# Nanobody design review: a Chromatiaceae PilZ domain-containing protein

The target is a PilZ domain-containing protein from Chromatiaceae.

Target sequence: MIHDDDRRGFMRLSTETTASITHLGNQATVKVKLIDLSAGGCSFYADMPLAAGDKLDFVVHGATESIEPLTKRGHVLRLTDGEEGKLVAFAFDE

Starting nanobody, numbered sequentially along the chain: QVQLVETGGGLVQAGGSLRLSCVASGGTSSIFVMGWFRQAPGKERDFVAGILLSGGRTYYQDSVKGRFTISRDNAKNTVYLQMNSLKPEDTAVYYCKATADDPDDPDRVYDVWGRGTLVTVSS

Predicted structure:
């Protein structure tokens, strides 16, 4: 049963949170500016050429030593114009 | 700064096997991903295989799936490429690549390349 709390996402974003993406086809890796994160996906700005359907691994590193990085494989749903460039919508496949 | 040294290249008969090693040193805790690229004479450098150091997920170019296996030593700092069922088309200089945190800019990463190791597959 999904509660409203369960639908707010499962990780608190902070200034100490870092996130990166790695492209499955060429291993290209950049850090991203994470905008939101939920159980099913995320959105971010990235300085990397991306297209809908691109497969990536998405990693979020926690600020504390006791938190393992969140790693999710998925694909780009779409890119839209935003205030800091292309806003990437990314769906988790796992 | 991260430095990479490849070893294990050589001459091998078609159908044979070879194992490449890439040893990383200098700032190795900042590495996100390591992998292998190759460049045949007159061709662009092509992706071969990679491994994400957080969680160990692997990536393979379609032409090597089932024949090549990338792995990481438990002691860290070393990545291997096991190449089986080698074909003449696999002949190339193989380069190790790593992507790591930029020590001068927390918002950036940088790429590091090894000098390469030659693999020759004879028919």
């Amino acid at each position: 049963m999904i509660h409203d709390d369960d639908r707010r996402g499962f990780m608190r974003l902070s200034t100490e949170t870092t996130a990166s993406i790695t492209h499955l086809g060429n291993q290209a890796t950049v850090k991203v500016k994470l905008i939101d994160l939920s159980a099913g996906g995320c959105s971010f700005y990235a300085d990397m050429p991306l297209a809908a359907g691109d497969k990536l691994d998405f990693v979020v590193h926690g600020a504390t030593e006791s938190i393992e990085p969140l790693t999710k494989r998925g694909h780009v749903l779409r890119l839209t114009d935003g205030e800091e460039g292309k806003l990437v919508a990314f769906a988790f496949d796992e | 700064q991260v430095q990479l040294v490849e070893t294990g290249g050589g001459l091998v008969q078609a159908g044979g096997s070879l194992r490449l090693s890439c040893v990383a040193s200098g700032g190795t805790s900042s590495i996100f991903v390591m992998g292998w690229f190759r460049q045949a004479p007159g061709k662009e450098r092509d992706f071969v295989a990679g491994i994400l150091l957080s969680g160990g997920r692997t990536y393979y170019q379609d032409s090597v799936k089932g024949r090549f296996t990338i792995s990481r030593d438990n002691a860290k700092n070393t990545v291997y490429l096991q190449m089986n069922s080698l074909k003449p088309e696999d002949t190339a200089v193989y380069y190790c690549k790593a992507t790591a945190d930029d020590p001068d800019d927390p918002d950036r990463v940088y790429d590091v390349w090894g000098r390469g190791t030659l693999v020759t597959v004879s028919s």

All structures and effects described here are computed predictions that no experiment has verified.

## 1. Y59V, T99P and V109L

The first mutant combines Y59V in CDR2 with T99P and V109L in CDR3, and predicted affinity rises sharply. Binder Val59 keeps the old tyrosine's contact with target Leu24 but gives up Thr22 and a hydrogen bond to Asp57. Binder Pro99 rests on target Thr29, as threonine did. Leu109 reaches further than valine, covering target Thr29 and Val30 as well as Lys31.

Elsewhere, binder Phe32 leaves target Lys31 for Ser20, Thr29 and His61, while binder Val33 and Arg57 lose touch with target Gln27 and Thr71, respectively. Better nonpolar coverage of the Thr29 strand may explain the gain, though the mutations share the credit. All three carry forward in the new incumbent.

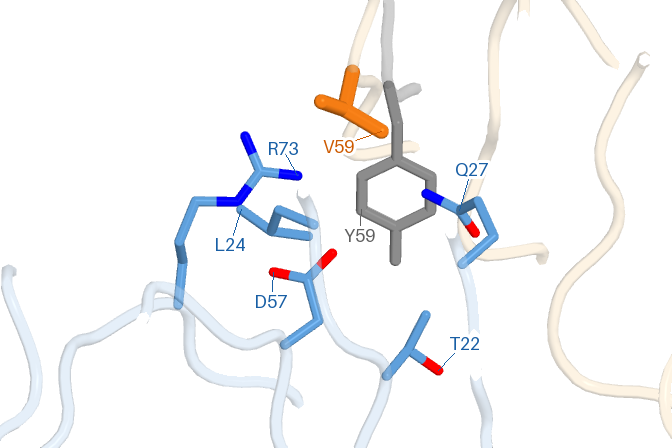
Y59V near target Thr22, Leu24 and Asp57, with the old side chain gray, the new one orange and target residues blue. Here and below, any dashes link polar atoms that lie close in one sampled model; the text counts only contacts that most of the models share.

## 2. L52I, S54T and D107W

With L52I and S54T in CDR2 and D107W in CDR3, predicted binding is much weaker. Binder Leu52 lies against target Asp57 and Thr71; isoleucine retains only Asp57. Binder Ser54 hydrogen-bonds to target Glu68 and rests on Pro69, whereas threonine loses the bond and merely grazes Pro69 and Thr71. Trp107, like the aspartate, hardly reaches target Lys31. The CDR2 losses seem the likelier cause, and a new contact between binder Val33 and target Thr29 does not compensate.

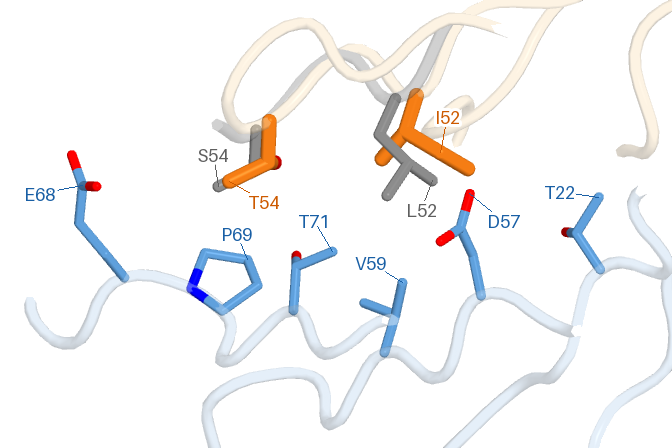
L52I and S54T near target Asp57, Glu68, Pro69 and Thr71.

## 3. V59Y, R108A and L109V

Pairing the reversions V59Y and L109V with R108A in CDR3 makes the nanobody far less likely to bind, by the model. No reliable complex emerges. In the incumbent, binder Val59 meets target Leu24, Leu109 spans target Thr29 to Lys31, and Arg108 only brushes Lys31. Undoing part of the earlier gain plausibly hurts, but removing the arginine may contribute too.

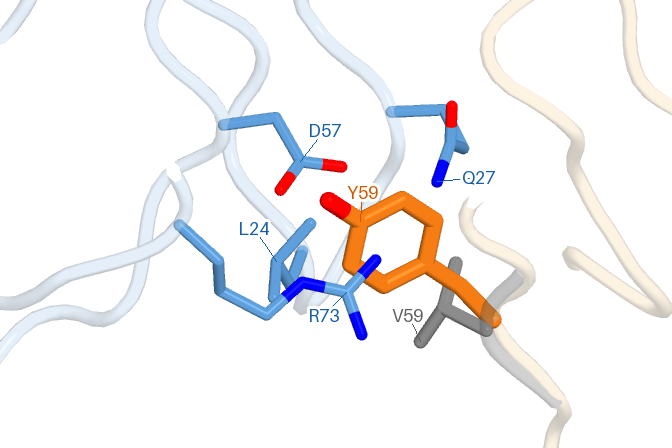
V59Y laid onto the incumbent's pose, near target Leu24, Gln27, Asp57 and Arg73.

## 4. L52V

The CDR2 mutation L52V lowers predicted affinity steeply. The model can no longer place the binder with confidence. Valine is still hydrophobic, but it is a carbon shorter and branches next to the backbone, so it probably cannot reach across target Asp57 and Thr71 as leucine does.

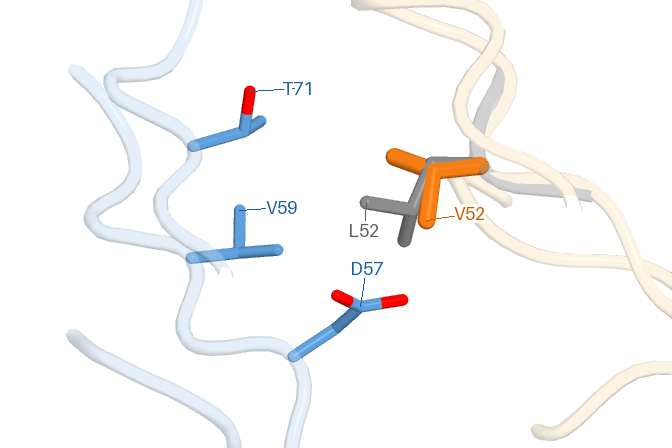
L52V laid onto the incumbent's pose, near target Asp57, Val59 and Thr71.

## 5. S29T

For S29T in CDR1, predicted affinity falls a long way. Threonine actually sits more closely against target Glu65, which serine only skims. However, the binder shifts, losing the contact of its Phe47 with target Gln27 and the backbone hydrogen bond from its Thr58 to target Arg73. A small gain at the edge appears to cost contacts elsewhere.

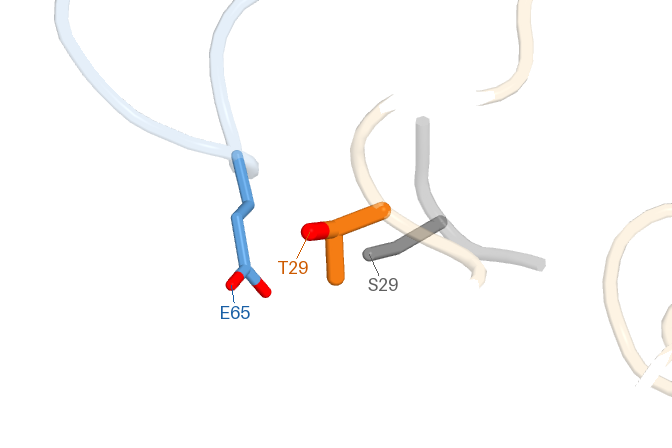
S29T beside target Glu65.

## 6. F32E

Predicted binding is far weaker with F32E in CDR1. The incumbent's phenylalanine lies across target Ser20, Thr29, Val59 and His61, while the mutant has no dependable pose. Glutamate removes a broad aromatic face and would put a charge against a largely uncharged patch, probably paying to shed water with little in return.

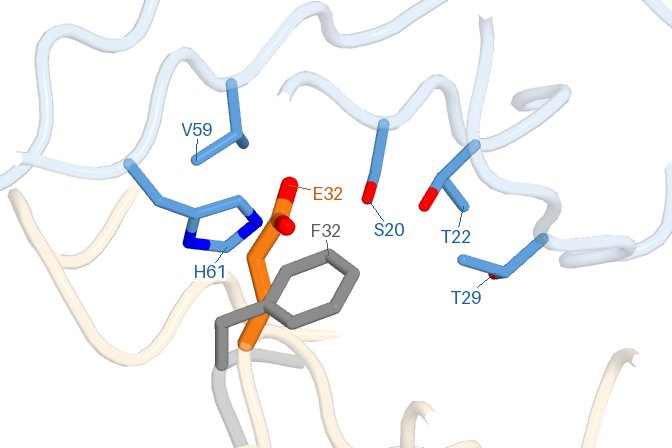
F32E laid onto the incumbent's pose, near target Ser20, Thr29, Val59 and His61.

## 7. D107E

D107E in CDR3 brings a large decrease in predicted affinity. The binding arrangement becomes uncertain, although the charge is conserved and binder Asp107 scarcely touches target Lys31. The contacts do not explain this result.

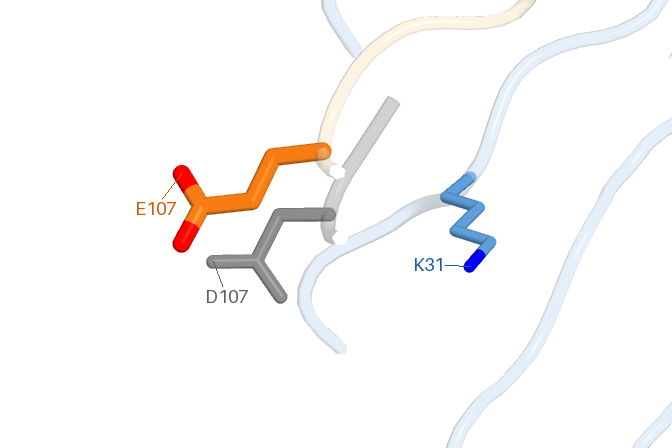
D107E laid onto the incumbent's pose, beside target Lys31.

## 8. K97L

The CDR3 mutant K97L is much less likely to bind, by the model. Binder Lys97 donates a hydrogen bond to the backbone of target Gln27, which leucine's side chain cannot do. Losing that polar anchor may be why no convincing complex forms.

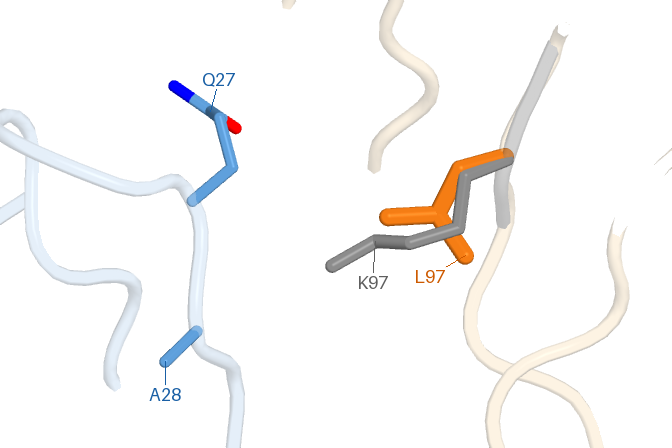
K97L laid onto the incumbent's pose, near target Gln27 and Ala28.

## 9. L52K

With L52K in CDR2, predicted affinity drops heavily. The model finds no trustworthy placement. Lysine might be expected to pair with target Asp57, but its flexible, charged chain seems a poor substitute for leucine's compact fit against Asp57 and Thr71.

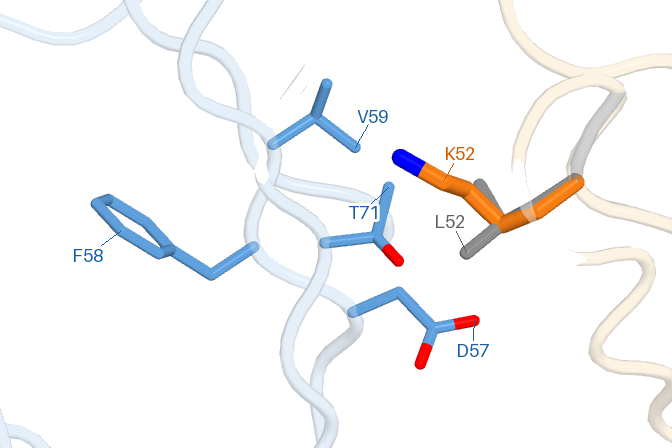
L52K laid onto the incumbent's pose, near target Asp57, Val59 and Thr71.

## 10. R57L

R57L in CDR2 increases predicted affinity. Both the old and new side chains lie against target Arg73. In the starting design, binder Arg57 forms a salt bridge with target Glu94 but also holds its positive charge close to Arg73, and that bridge is not seen in the incumbent. Leucine likely preserves the packing while removing the repulsion. This mutant becomes the incumbent.

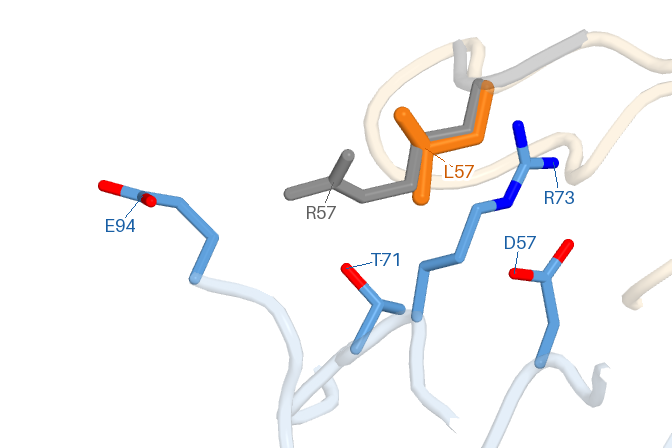
R57L near target Asp57, Thr71, Arg73 and Glu94.

## 11. L52F

Predicted binding becomes much weaker when CDR2 takes L52F. Binder Leu52 now contacts target Val59 along with Asp57 and Thr71, but phenylalanine yields no credible pose. Its ring may be too bulky. Since smaller and charged replacements also fare poorly, the site seems to select for leucine's shape.

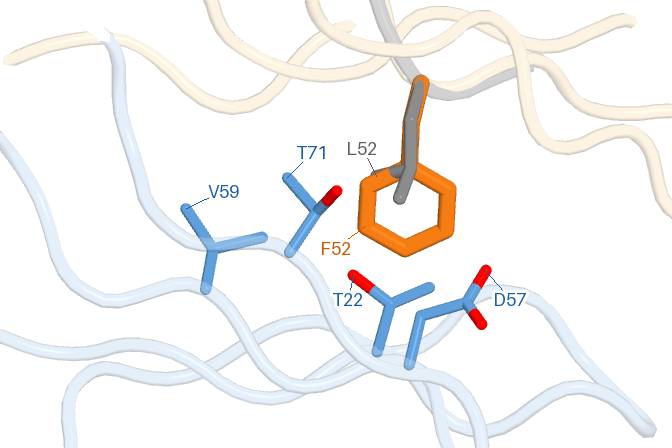
L52F laid onto the incumbent's pose, near target Asp57, Val59 and Thr71.

## 12. L57S, P103S and L109T

Combining L57S in CDR2 with P103S and L109T in CDR3 sends predicted affinity sharply down. Binder Ser57 barely reaches target Arg73, and position 103 makes no consistent target contact in either form. Binder Thr109 gains a hydrogen bond to the backbone of target Thr29 and keeps Lys31, but loses leucine's packing on Thr29 and Val30. Target Val59 also trades binder Leu52 for Phe32. The new bond apparently cannot repay the lost nonpolar contact, though no single mutation can be blamed.

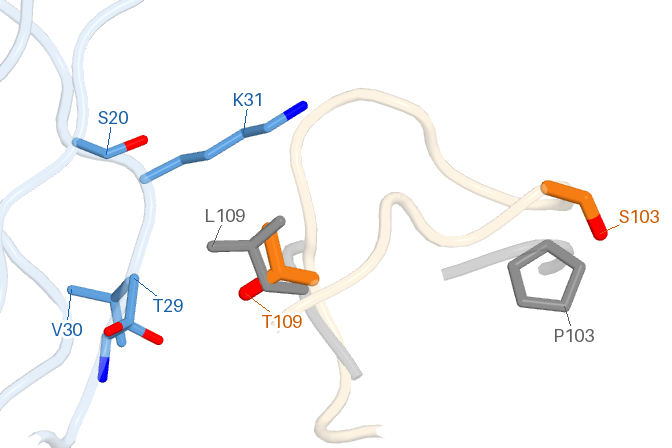
L109T and P103S, with target Ser20, Thr29, Val30 and Lys31.

## 13. P99L

P99L in CDR3 leaves the nanobody far less likely to bind, by the model. Binder Pro99 sits on target Thr29, whereas the leucine mutant cannot be positioned reliably. Proline's small ring also restrains the backbone, so leucine may loosen the loop or crowd the contact.

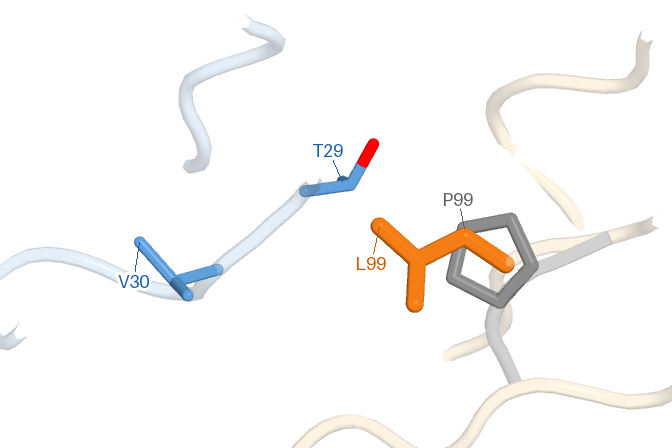
P99L laid onto the incumbent's pose, near target Thr29 and Val30.

## 14. L109V

Reverting CDR3 with L109V alone decreases predicted affinity greatly. The model no longer settles on a complex. Binder Leu109 covers target Thr29, Val30 and Lys31, while valine in the starting design reaches only Lys31. This isolates leucine's importance in the incumbent and suggests that its extra reach matters.

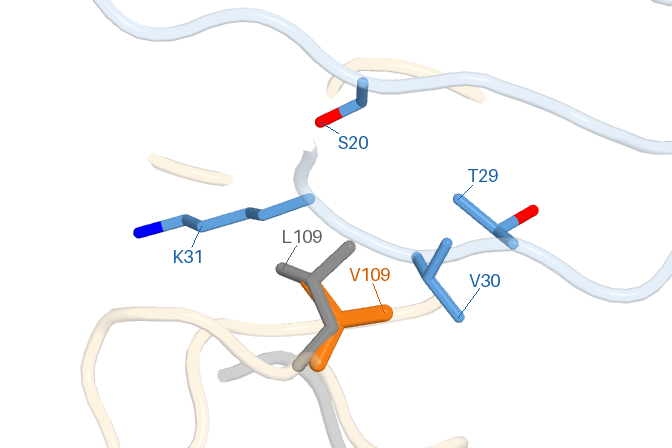
L109V near target Thr29, Val30 and Lys31.

## 15. L52I, S54L and D101G

This mutant carries L52I and S54L in CDR2 with D101G in CDR3, and its predicted binding is far weaker. Its pose is unresolved. Isoleucine alters the shape facing target Asp57, Val59 and Thr71, leucine cannot make serine's hydrogen bond to target Glu68, and glycine removes the salt bridge to target Lys31. Any of these could be responsible.

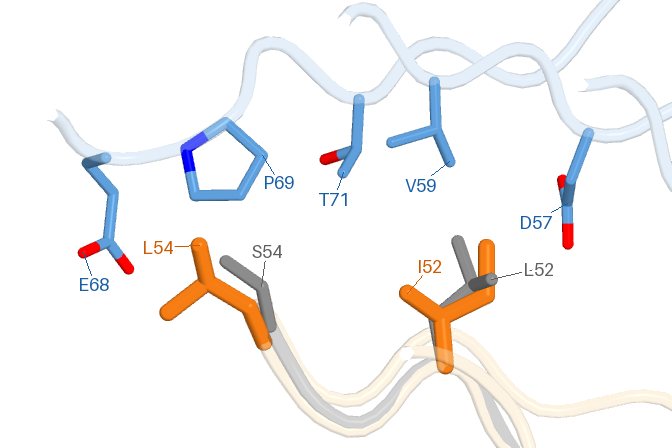
L52I and S54L laid onto the incumbent's pose, near target Asp57, Val59, Glu68, Pro69 and Thr71.

## 16. I51F

Predicted affinity falls steeply with I51F in CDR2. Binder Ile51 has only glancing contact with target Gln27, so the interface offers little explanation for the loss of a dependable pose. The larger ring may disturb the nanobody's own packing beneath the loop.

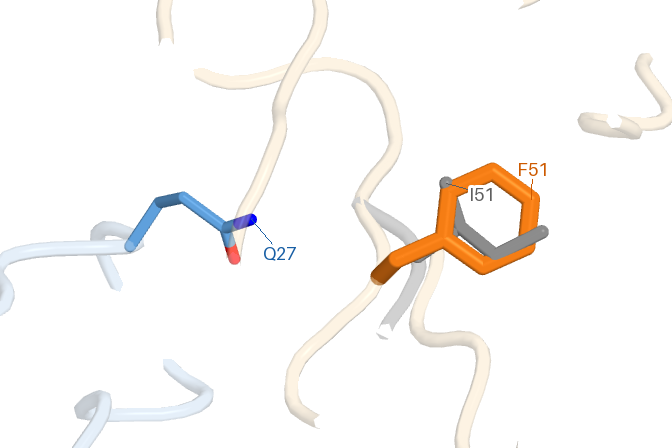
I51F laid onto the incumbent's pose, beside target Gln27.

## 17. S29Q, L57Y and D101S

Together, S29Q in CDR1, L57Y in CDR2 and D101S in CDR3 make binding much less likely, by the model. No clear complex results. Glutamine adds bulk near target Glu65, tyrosine replaces the leucine against target Arg73, and serine gives up the charge that pairs with target Lys31. The lost salt bridge is a plausible cause, but the effects cannot be separated.

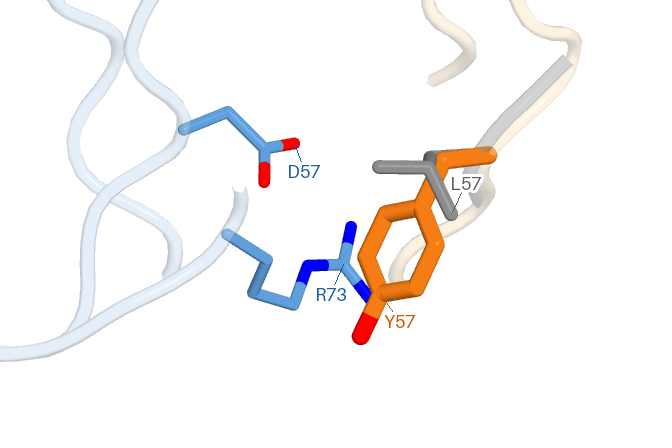
L57Y laid onto the incumbent's pose, near target Asp57 and Arg73.

## 18. S29V, F32P and P99H

With S29V and F32P in CDR1 and P99H in CDR3, predicted affinity decreases sharply. The binder's placement is again uncertain. Valine adds a branch near target Glu65, proline removes the aromatic ring from target Ser20, Thr29 and His61, and histidine replaces the proline on Thr29. Single mutations at each of these positions are also unfavorable, so several changes may contribute.

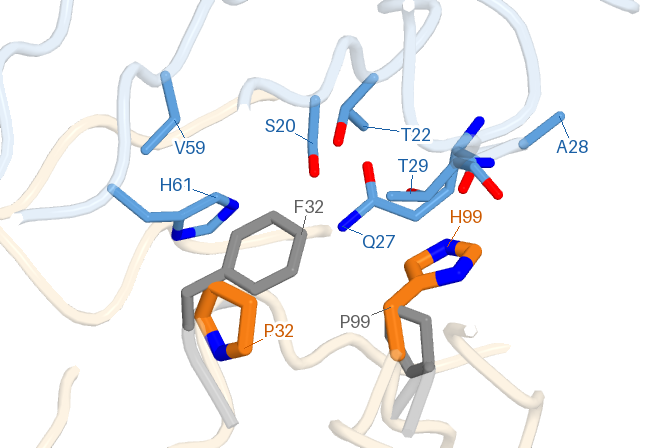
F32P and P99H laid onto the incumbent's pose, near target Ser20, Thr29 and His61.

## The best design and what the target favors

The best design is mutant 10, carrying R57L, Y59V, T99P and V109L. Its predicted binding is far stronger than the starting nanobody's, and its interface is modelled with confidence.

Final sequence: QVQLVETGGGLVQAGGSLRLSCVASGGTSSIFVMGWFRQAPGKERDFVAGILLSGGLTVYQDSVKGRFTISRDNAKNTVYLQMNSLKPEDTAVYYCKAPADDPDDPDRLYDVWGRGTLVTVSS

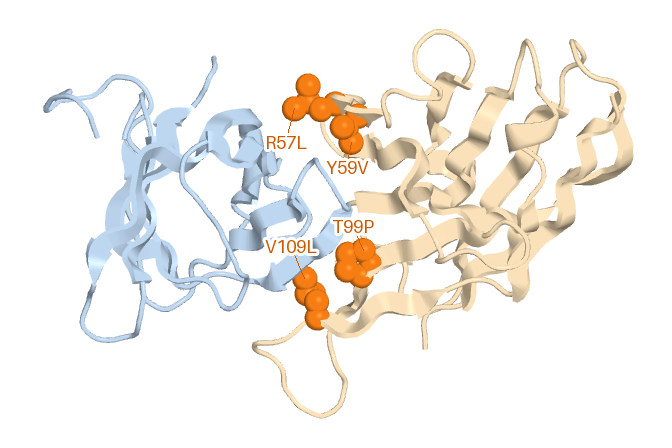
The final complex, with the target pale blue, the binder pale orange and side chains that differ from the start as orange spheres.

The predictions favor closely fitted nonpolar side chains around the target strand that runs from Gln27 to Lys31. That means aromatic Phe32 over target Ser20, Thr29 and His61, compact Pro99 on Thr29, and Leu109 long enough to span Thr29 to Lys31. The binder's framework residues Phe37 and Phe47 add packing on target Gln27.

In CDR2, they favor leucine at 52 against target Asp57, Val59 and Thr71, and leucine over arginine at 57 beside target Arg73. Binder Val59 suits target Leu24, although its benefit is never tested alone.

Polar anchors complete the modelled interface. Binder Lys97 hydrogen-bonds to the backbone of target Gln27, and binder Ser54 to target Glu68. Binder Asp101 and Arg108 form salt bridges with target Lys31 and Asp47, respectively. Backbone hydrogen bonds join binder Met34, Thr58 and Pro106 to target Gln27, Arg73 and Lys31, in that order. Of these anchors, only Lys97 is tested by itself.

The predictions argue against negative charge at binder position 32, positive charge beside target Arg73, a shorter side chain at 109 and reshaping Leu52. They also favor leaving binder Ser29, Ile51 and Asp107 alone, since even these lightly contacting positions tolerate the tested changes poorly.